Biochemist: This site on a DUF1499 domain-containing protein from Sphingobacterium mixes greasy and charged side chains on its strands with aromatic rings on its loops. How does a small helical binder cover the rings without stranding a charge away from water?

The target: MIKNHKPFRKAITITLSVIAILSLYELGRRNIGGFAGSYPFAETWTIHHPLEDVKLRLAKLHRISPNLFRDTASLQFTNAYSSDPSSQDRIDFYYADRDEYVQVIITSSWECDTCAEVALVSFTSRKNSTIRLMNRDFNWFANRREIQTFEDRILRHISED

The starting binder, 63 residues: MSEEAREDMEAFMKRFIEVGELPSEEEVQEFQELAKKNGLSSAQFFVYYYFLLIGVKEKRLNN

Predicted complex (target, then binder):
């Protein structure tokens, strides 16, 4: 059972909502290329370090390479879950060569006390505000390339021993 | 993730998106428990919650 649902003051917000709603109702149409098992569309990883360690590693990365982050002035996590005020789980990166923001969720693992989990969710083009969901809006080769790019640019810096 | 798990999560989201109302603190806990019951990881739950919030925001903007 999936659902979806209409001028628009913010193209980015509307595009994300339309994609989310369409994704919920039209899973079958996207699957010509073999991505049917990738719902929700995000790509996920388990990091074998606790969330607090991952946050320290991200702070170090931000200090060394601030241009990898949407907010170059300060490391910004947003709280997607308001019932836990200590939870700050969403962060945006920036790929300067593509002029794109990268939407990521990082959270503690409820199955492993010493682990964090990462979800690569979407990419927003700054030039035209187009939003592309991981695993849905990329062909097979491009999807694998985006996974590798994120692993190389971001994950290697937070997952290393 | 099973098709049944996807349907459960999406049905919960639809309750709030269709009316444009954010879930209460208790309802968020209910959503989290539903995710755990359906075998979702923490990251998977937060992705669903993120899209719930976007959907509610969009519904409010179009009203």
């Amino acid at each position: 059972m999936i659902k979806n649902h209409k001028p628009f003051r913010k193209a980015i917000t509307i595009t994300l909502s339309v994609i989310a709603i369409l994704s919920l109702y039209e899973l079958g149409r996207r699957n010509i290329g073999g991505f049917a098992g990738s719902y929700p569309f995000a790509e996920t990883w388990t990091i074998h370090h606790p969330l607090e360690d991952v946050k320290l590693r991200l702070a170090k990365l931000h200090r060394i390479s601030p241009n990898l982050f949407r907010d170059t002035a300060s490391l910004q996590f947003t709280n997607a879950y308001s019932s836990d005020p200590s939870s700050q789980d969403r962060i945006d990166f920036y790929y300067a060569d593509r002029d794109e923001y990268v939407q990521v969720i990082i959270t503690s693992s409820w199955e492993c006390d010493t682990c964090a989990e990462v979800a690569l969710v979407s990419f927003t083009s700054r030039k035209n505000s187009t939003i592309r969901l991981m695993n849905r809006d990329f062909n097979w080769f491009a999807n694998r390339r985006e996974i590798q790019t994120f692993e190389d640019r971001i994950l290697r810096h937070i997952s290393e021993d | 993730m099973s098709e049944e798990a996807r349907e459960d999560m999406e049905a919960f989201m639809k309750r709030f998106i269709e009316v444009g109302e954010l879930p209460s603190e208790e309802e968020v806990q209910e959503f989290q428990e539903l995710a755990k019951k359906n075998g979702l990881s923490s990251a998977q739950f937060f992705v669903y919650y993120y899209f719930l919030l976007i959907g509610v925001k969009e519904k409010r903007l179009n009203n």

Structural biologist: Mainly with its third helix. The structures here, and the binding verdicts drawn from them, are computed rather than measured. Every swap is in the binder, and each mutant is judged against the baseline, the best design so far.

Biochemist: Leucine 53 rests on target Ala80. Will changing leucine 53 to lysine let the binder engage more strongly?

Structural biologist: More strongly, the prediction says, so this becomes the baseline. The lysine only grazes target Asn79, so contacts don't explain the gain.

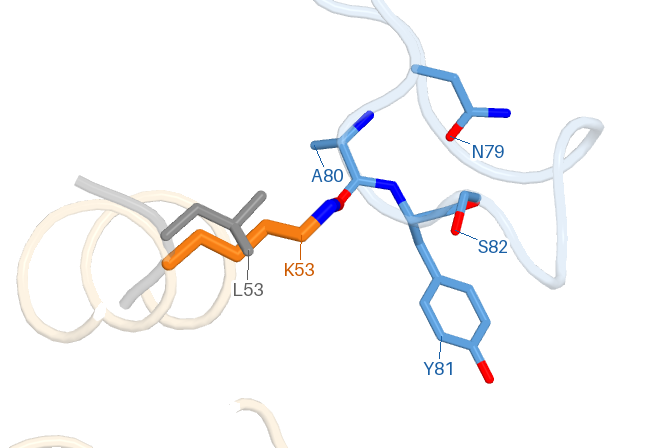
Leucine 53 to lysine near target Asn79 and Ala80, with the old side chain gray, the new orange and target residues blue. Each close-up shows one of several predicted models, with close polar atoms joined by dashes; the text goes by what most predictions agree on, which may be fewer bonds.

Biochemist: Phenylalanine 46 lies against target Gln88 and Thr107; isoleucine 54 has no steady partner. Do phenylalanine 46 to lysine and isoleucine 54 to lysine favour binding?

Structural biologist: They favour it in the model, and both are kept. Lys46 forms a salt bridge with target Asp89 and lies along Ile105 and Thr107, while Lys54 stays free. A carbon chain with a charged tip plausibly suits that mixed patch, though neither swap is isolated.

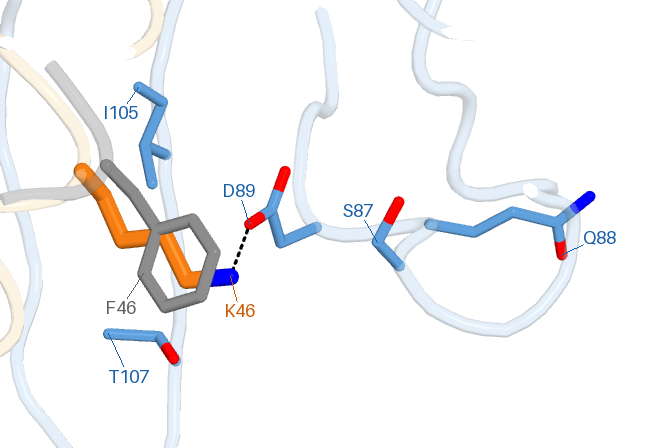
Phenylalanine 46 to lysine beside target Asp89, Ile105 and Thr107.

Biochemist: Glutamine 32 and phenylalanine 45 both contact target Trp110. Is binding better after glutamine 32 to tryptophan and phenylalanine 45 to methionine?

Structural biologist: It's predicted to be far worse. The binder shifts; Met45 still meets the target's indole, but Trp32 hardly does. The original pair may fit that ring more snugly.

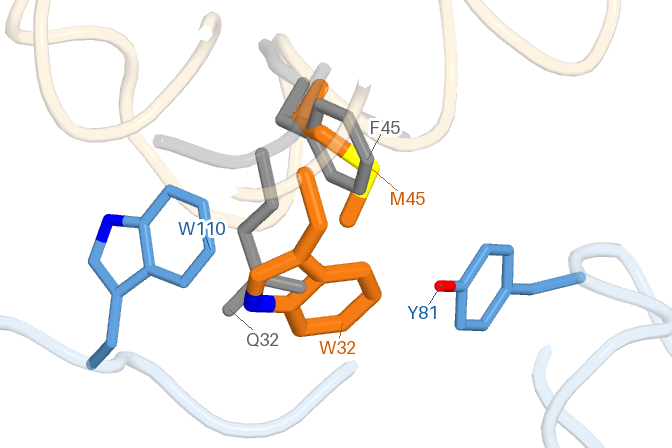
Glutamine 32 to tryptophan and phenylalanine 45 to methionine around target Trp110.

Biochemist: Leucine 40 makes a backbone hydrogen bond to target Trp110, and tyrosine 48 covers target Tyr39 and Pro40. Summarise leucine 40 to phenylalanine with tyrosine 48 to phenylalanine.

Structural biologist: Reduced binding, as modelled. Phe48 keeps the same partners, but the binder moves, and Phe40 meets target Pro40 instead. Losing the hydrogen bond may contribute.

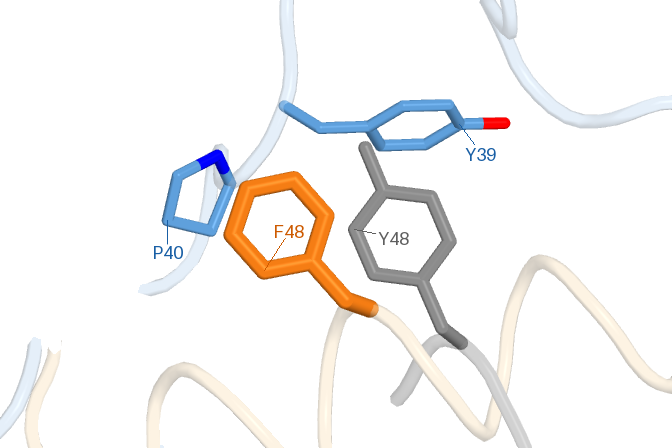
Tyrosine 48 to phenylalanine beside target Tyr39 and Pro40.

Biochemist: Glutamate 3 has no regular contact, and phenylalanine 45 leans on target Trp110. Is the mutant with glutamate 3 to lysine and phenylalanine 45 to glutamine worse than the baseline?

Structural biologist: Yes, far worse by prediction, with no reliable placement. An amide probably substitutes poorly for a ring against an indole, though the charge reversal could also matter.

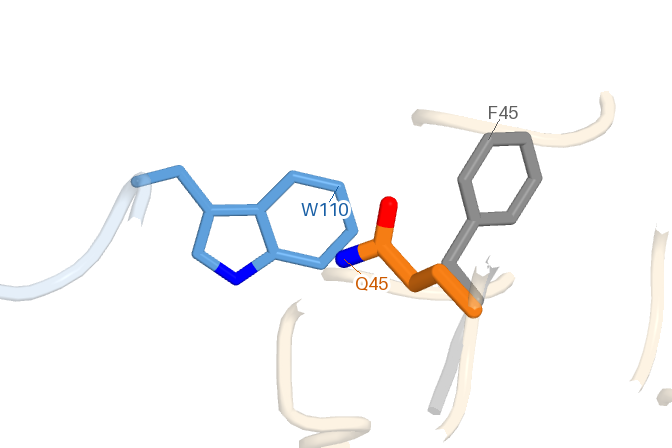
Phenylalanine 45 to glutamine near target Trp110, overlaid on the baseline pose.

Biochemist: Arginine 6 brushes target Ile32; phenylalanine 51 sits on target Val121 and Leu133. Will arginine 6 to phenylalanine and phenylalanine 51 to isoleucine strengthen engagement?

Structural biologist: No, weaker engagement is expected. The binder repositions, with Phe6 on target Ala36 and Gly37, and Ile51 on target Phe35 and Phe41. Those new contacts apparently don't compensate for the rearrangement.

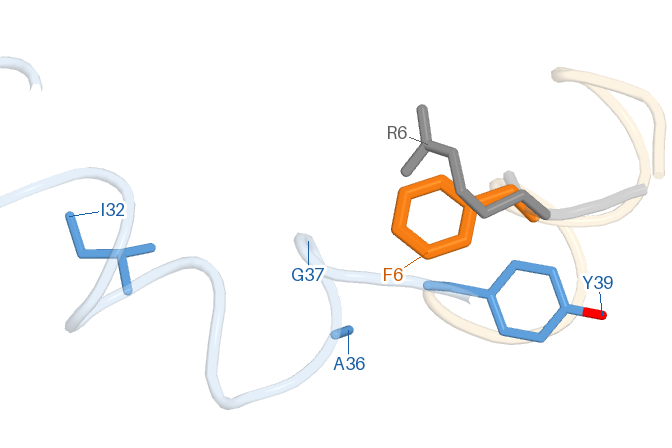
Arginine 6 to phenylalanine near target Ile32, Ala36 and Gly37.

Biochemist: From that same seat on target Val121 and Leu133, does phenylalanine 51 to lysine favour binding or disfavour it?

Structural biologist: It strongly disfavours it in the calculation, and no convincing complex emerges. The likely cost is burying a charge among hydrocarbon side chains.

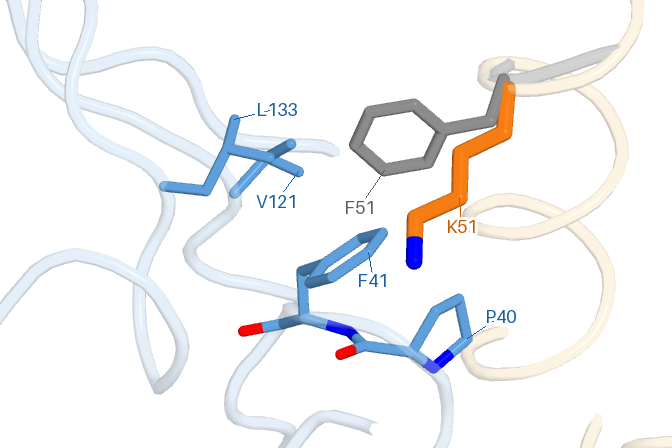
Phenylalanine 51 to lysine near target Val121 and Leu133, overlaid on the baseline pose.

Biochemist: Glutamine 32 touches target Trp110, and tyrosine 48 target Tyr39 and Pro40. Is binding better after glutamine 32 to methionine and tyrosine 48 to leucine?

Structural biologist: Much worse, computationally, and the binder's position becomes uncertain. Both swaps remove polar groups and one removes a ring; either could be responsible.

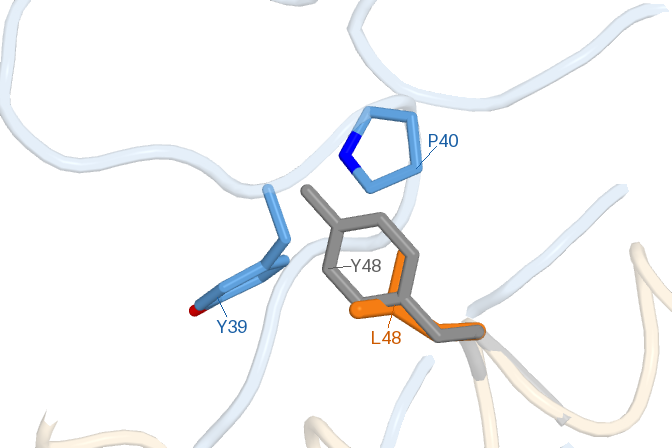
Tyrosine 48 to leucine near target Tyr39 and Pro40, overlaid on the baseline pose.

Biochemist: Serine 41 hydrogen-bonds to target Glu117, and tyrosine 50 rests on target Ile105. What follows from serine 41 to lysine with tyrosine 50 to lysine?

Structural biologist: Reduced predicted binding. Lys41 lies against target Glu117 but hydrogen-bonds to Thr46, while Lys50 just skims target Ile105 and Val121. Losing the ring's coverage may outweigh the new bond.

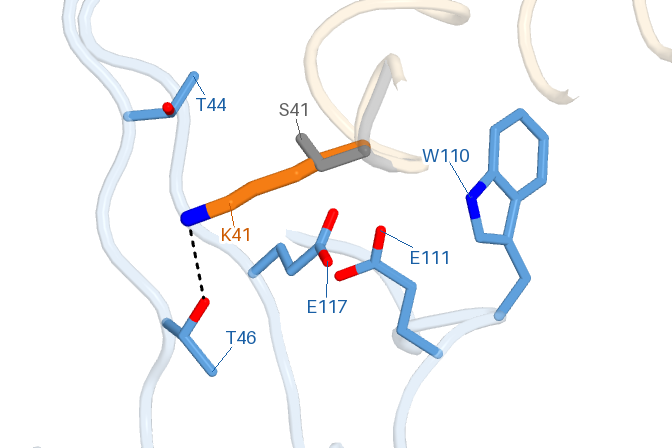
Serine 41 to lysine near target Thr46 and Glu117.

Biochemist: Besides serine 41's bond to target Glu117, glutamine 44 lightly touches target Tyr39 and Thr44. Do serine 41 to methionine and glutamine 44 to tyrosine leave us below the baseline?

Structural biologist: Far below, the model says, with no dependable pose. Methionine lacks the hydroxyl, and the added bulk may crowd the start of the third helix.

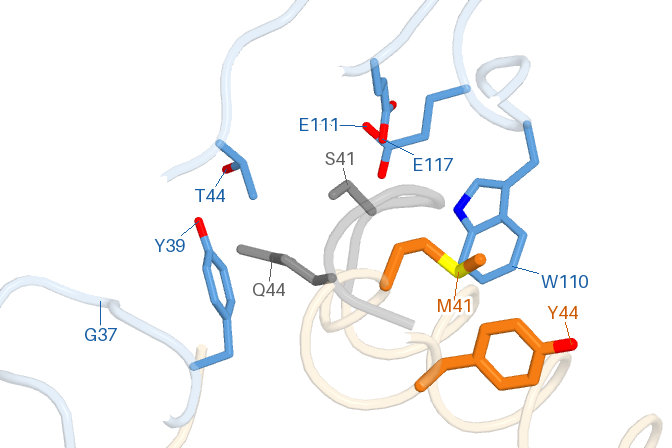
Serine 41 to methionine and glutamine 44 to tyrosine near target Thr44 and Glu117, overlaid on the baseline pose.

Biochemist: Glutamate 10 now lacks a steady partner. Serine 42 hydrogen-bonds to the backbone of target Ser108 and Trp110, and through its own backbone to Glu117. Will glutamate 10 to methionine and serine 42 to lysine tighten the hold?

Structural biologist: Yes, in the prediction, making a new baseline. The binder shifts and Met10 finds target Tyr39. Lys42 runs along target Thr107 and Trp110, bonding to Ser108 and still to Glu117. The added packing may offset the hydrogen bonds lost from binder Leu40 and Ser41.

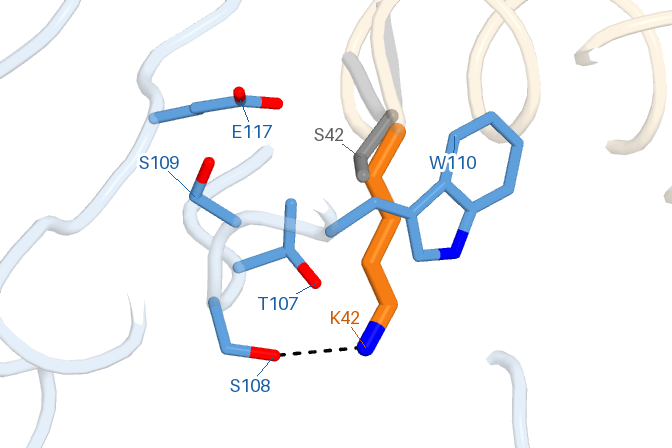
Serine 42 to lysine among target Thr107, Ser108, Trp110 and Glu117.

Biochemist: Lysine 36 lies against target Trp110. Does lysine 36 to proline help or hinder?

Structural biologist: It greatly hinders modelled binding. Proline still touches that ring, but the pose changes. Lacking a backbone NH, it probably distorts the second helix.

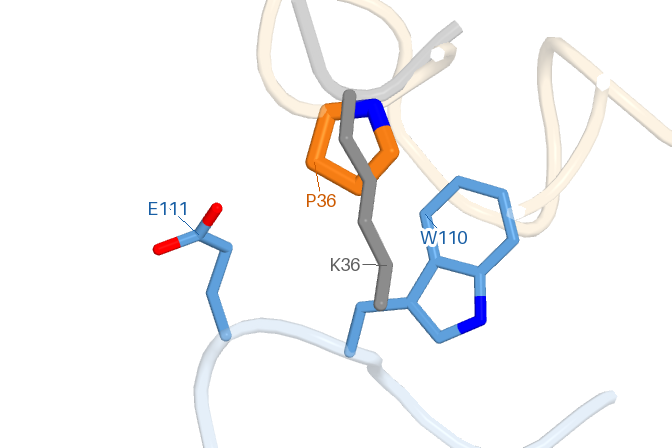
Lysine 36 to proline beside target Trp110.

Biochemist: Alanine 43 nestles against target Glu117 and bonds to it through the backbone. Is binding better after alanine 43 to leucine?

Structural biologist: It's expected to be far worse, and no trustworthy arrangement is found. So close to the target's strand, there is probably room for little beyond a methyl group.

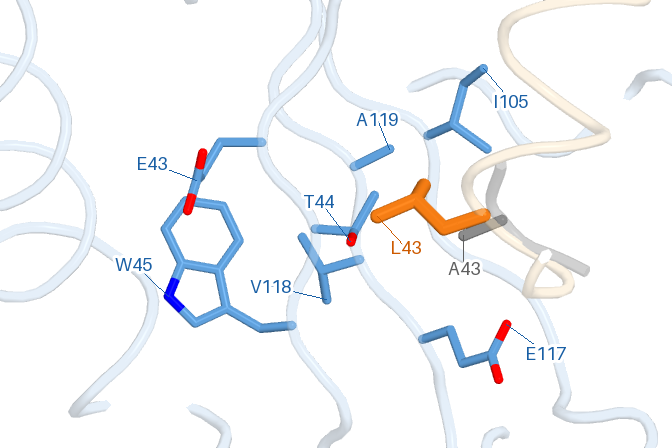
Alanine 43 to leucine near target Glu117 and Ala119, overlaid on the baseline pose.

Biochemist: Neither glutamate 3 nor isoleucine 17 consistently reaches the target. Summarise glutamate 3 to phenylalanine with isoleucine 17 to tryptophan.

Structural biologist: Sharply reduced binding is predicted. Neither ring finds a lasting partner, yet the binder moves and its Phe51 leaves target Val121. The effect looks indirect, perhaps through the binder's own packing.

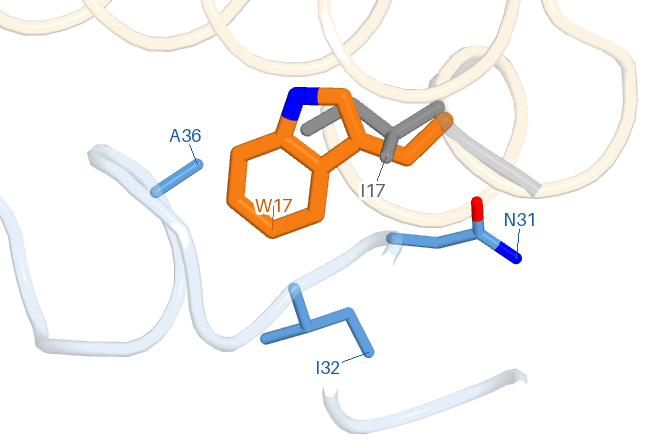
Isoleucine 17 to tryptophan with target Asn31, Ile32 and Ala36, the old binder overlaid on the new pose.

Biochemist: Arginine 6 now rests on target Tyr39; lysine 46 pairs with target Asp89 and contacts Ile105 and Thr107. Are arginine 6 to serine and lysine 46 to arginine worse than the baseline?

Structural biologist: Yes, far worse as computed. Ser6 meets target Gly37 instead. Arg46 keeps the salt bridge and adds hydrogen bonds to target Tyr81 and Ser87, but leaves Thr107. Lost packing could matter, though the contacts hardly explain so large a drop.

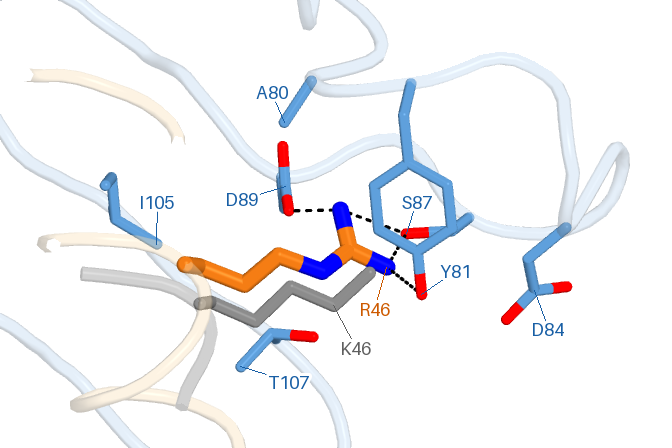
Lysine 46 to arginine among target Tyr81, Ser87 and Asp89.

Biochemist: Glutamate 3 is still free, while lysine 42 spans target Thr107 and Trp110 and bonds to Ser108. Will glutamate 3 to methionine and lysine 42 to tyrosine strengthen engagement?

Structural biologist: No, the model has it weaker. Met3 stays unpartnered. Tyr42 keeps the packing and its backbone bond to target Glu117, but loses Ser108. That loss may matter, despite new hydrogen bonds from binder Lys46 and Lys53.

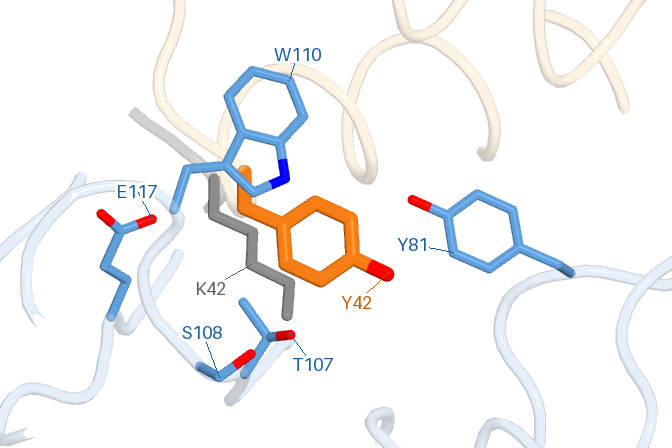
Lysine 42 to tyrosine near target Thr107, Ser108 and Trp110.

Biochemist: Tyrosine 49 grazes target Asp84 and Ser86; phenylalanine 51 contacts target Pro40, Val121 and Leu133. Do tyrosine 49 to glutamate and phenylalanine 51 to methionine favour binding?

Structural biologist: They do in the prediction, and both join the baseline. Glu49 has no steady contact, and Met51 settles on target Tyr39 and Pro40. Binder Met10 gains target Phe35, and binder Tyr50 and Lys53 gain target Tyr81, though Lys46 packs less against target Asp89. The pair seems to reseat the binder against the aromatic loops.

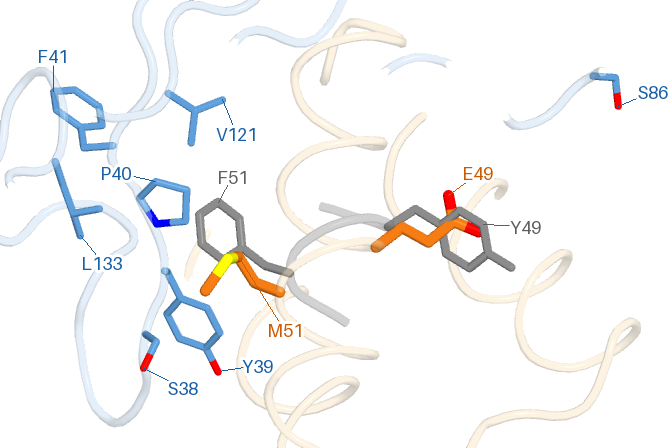
Tyrosine 49 to glutamate and phenylalanine 51 to methionine with target Tyr39, Pro40 and Ser86.

Biochemist: With glutamate 49 free and lysine 53 on target Tyr81, is binding better after glutamate 49 to tyrosine and lysine 53 to leucine?

Structural biologist: Far worse, as modelled. Both newcomers touch target Tyr81, but the binder shifts: its Tyr50 trades that ring for Ala80, Met10 loses target Phe35, and Met51 loses target Tyr39. Local packing apparently comes at the wider fit's expense.

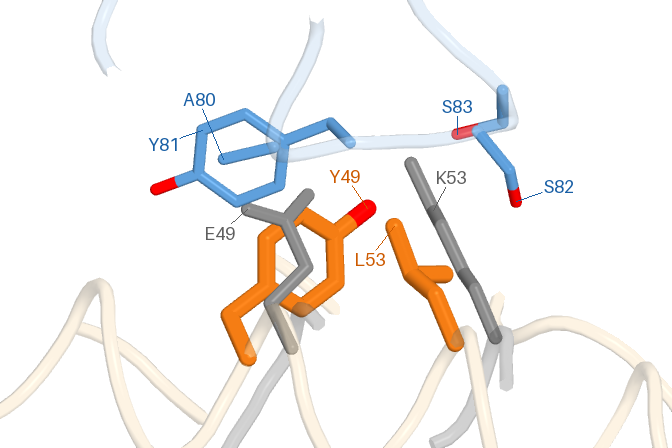
Glutamate 49 to tyrosine and lysine 53 to leucine beside target Ala80 and Tyr81.

Biochemist: Methionine 51 covers target Tyr39 and Pro40, and lysine 53 target Tyr81. Summarise methionine 51 to phenylalanine with lysine 53 to leucine.

Structural biologist: Reduced predicted binding, with a shifted pose. Phe51 returns to target Val121 and Leu133, keeping Pro40, and Leu53 meets target Tyr81. This fits the earlier preference for lysine at 53, perhaps a partly exposed position, though both swaps may contribute.

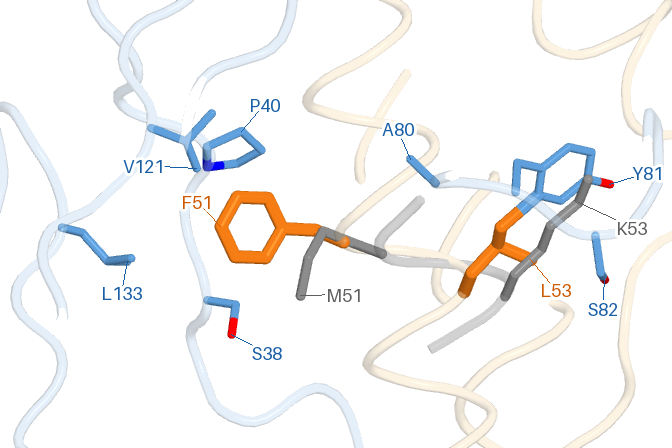
Methionine 51 to phenylalanine and lysine 53 to leucine with target Pro40, Tyr81, Val121 and Leu133.

Biochemist: Which design comes out best?

Structural biologist: The one carrying Met10, Lys42, Lys46, Glu49, Met51, Lys53 and Lys54. It is predicted to bind far better than the start, with a confidently modelled interface.

Its sequence: MSEEAREDMMAFMKRFIEVGELPSEEEVQEFQELAKKNGLSKAQFKVYEYMLKKGVKEKRLNN

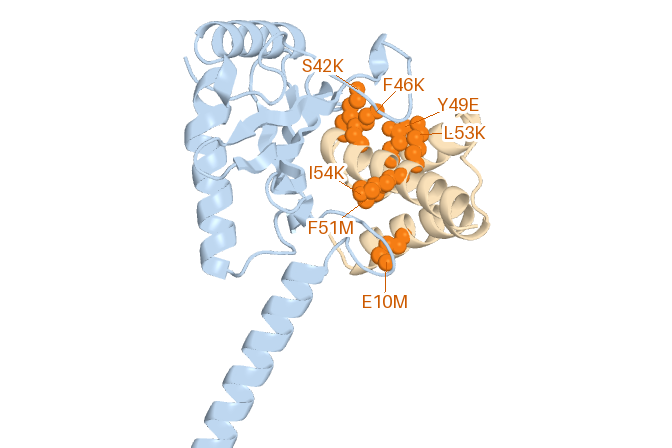
The final complex, target pale blue and binder pale orange, with side chains that differ from the start as orange spheres.

Biochemist: So what does this target want?

Structural biologist: The predictions favour covering its aromatic loops. Target Tyr39 takes flexible hydrophobic side chains, the binder's Met10, Met13 and Met51, while binder Val47 and Met51 cover target Pro40. Target Trp110 is surrounded by binder Gln32, Lys36, Lys42 and Phe45, and target Tyr81 by binder Tyr50 and lysines 53, 54 and 57.

On the strands, they favour binder lysines that both pack and bond: 42 to target Ser108, and 46 to target Asp89. Binder Tyr50 hydrogen-bonds to target Arg90, and a small residue at binder 43 lets the backbone reach target Glu117.

In the binder, avoid bulk at 43, lysine at 51, proline at 36 and leucine at 53. Replacing Gln32, Phe45 or Tyr48 also looks unfavourable, though that evidence comes only from paired swaps.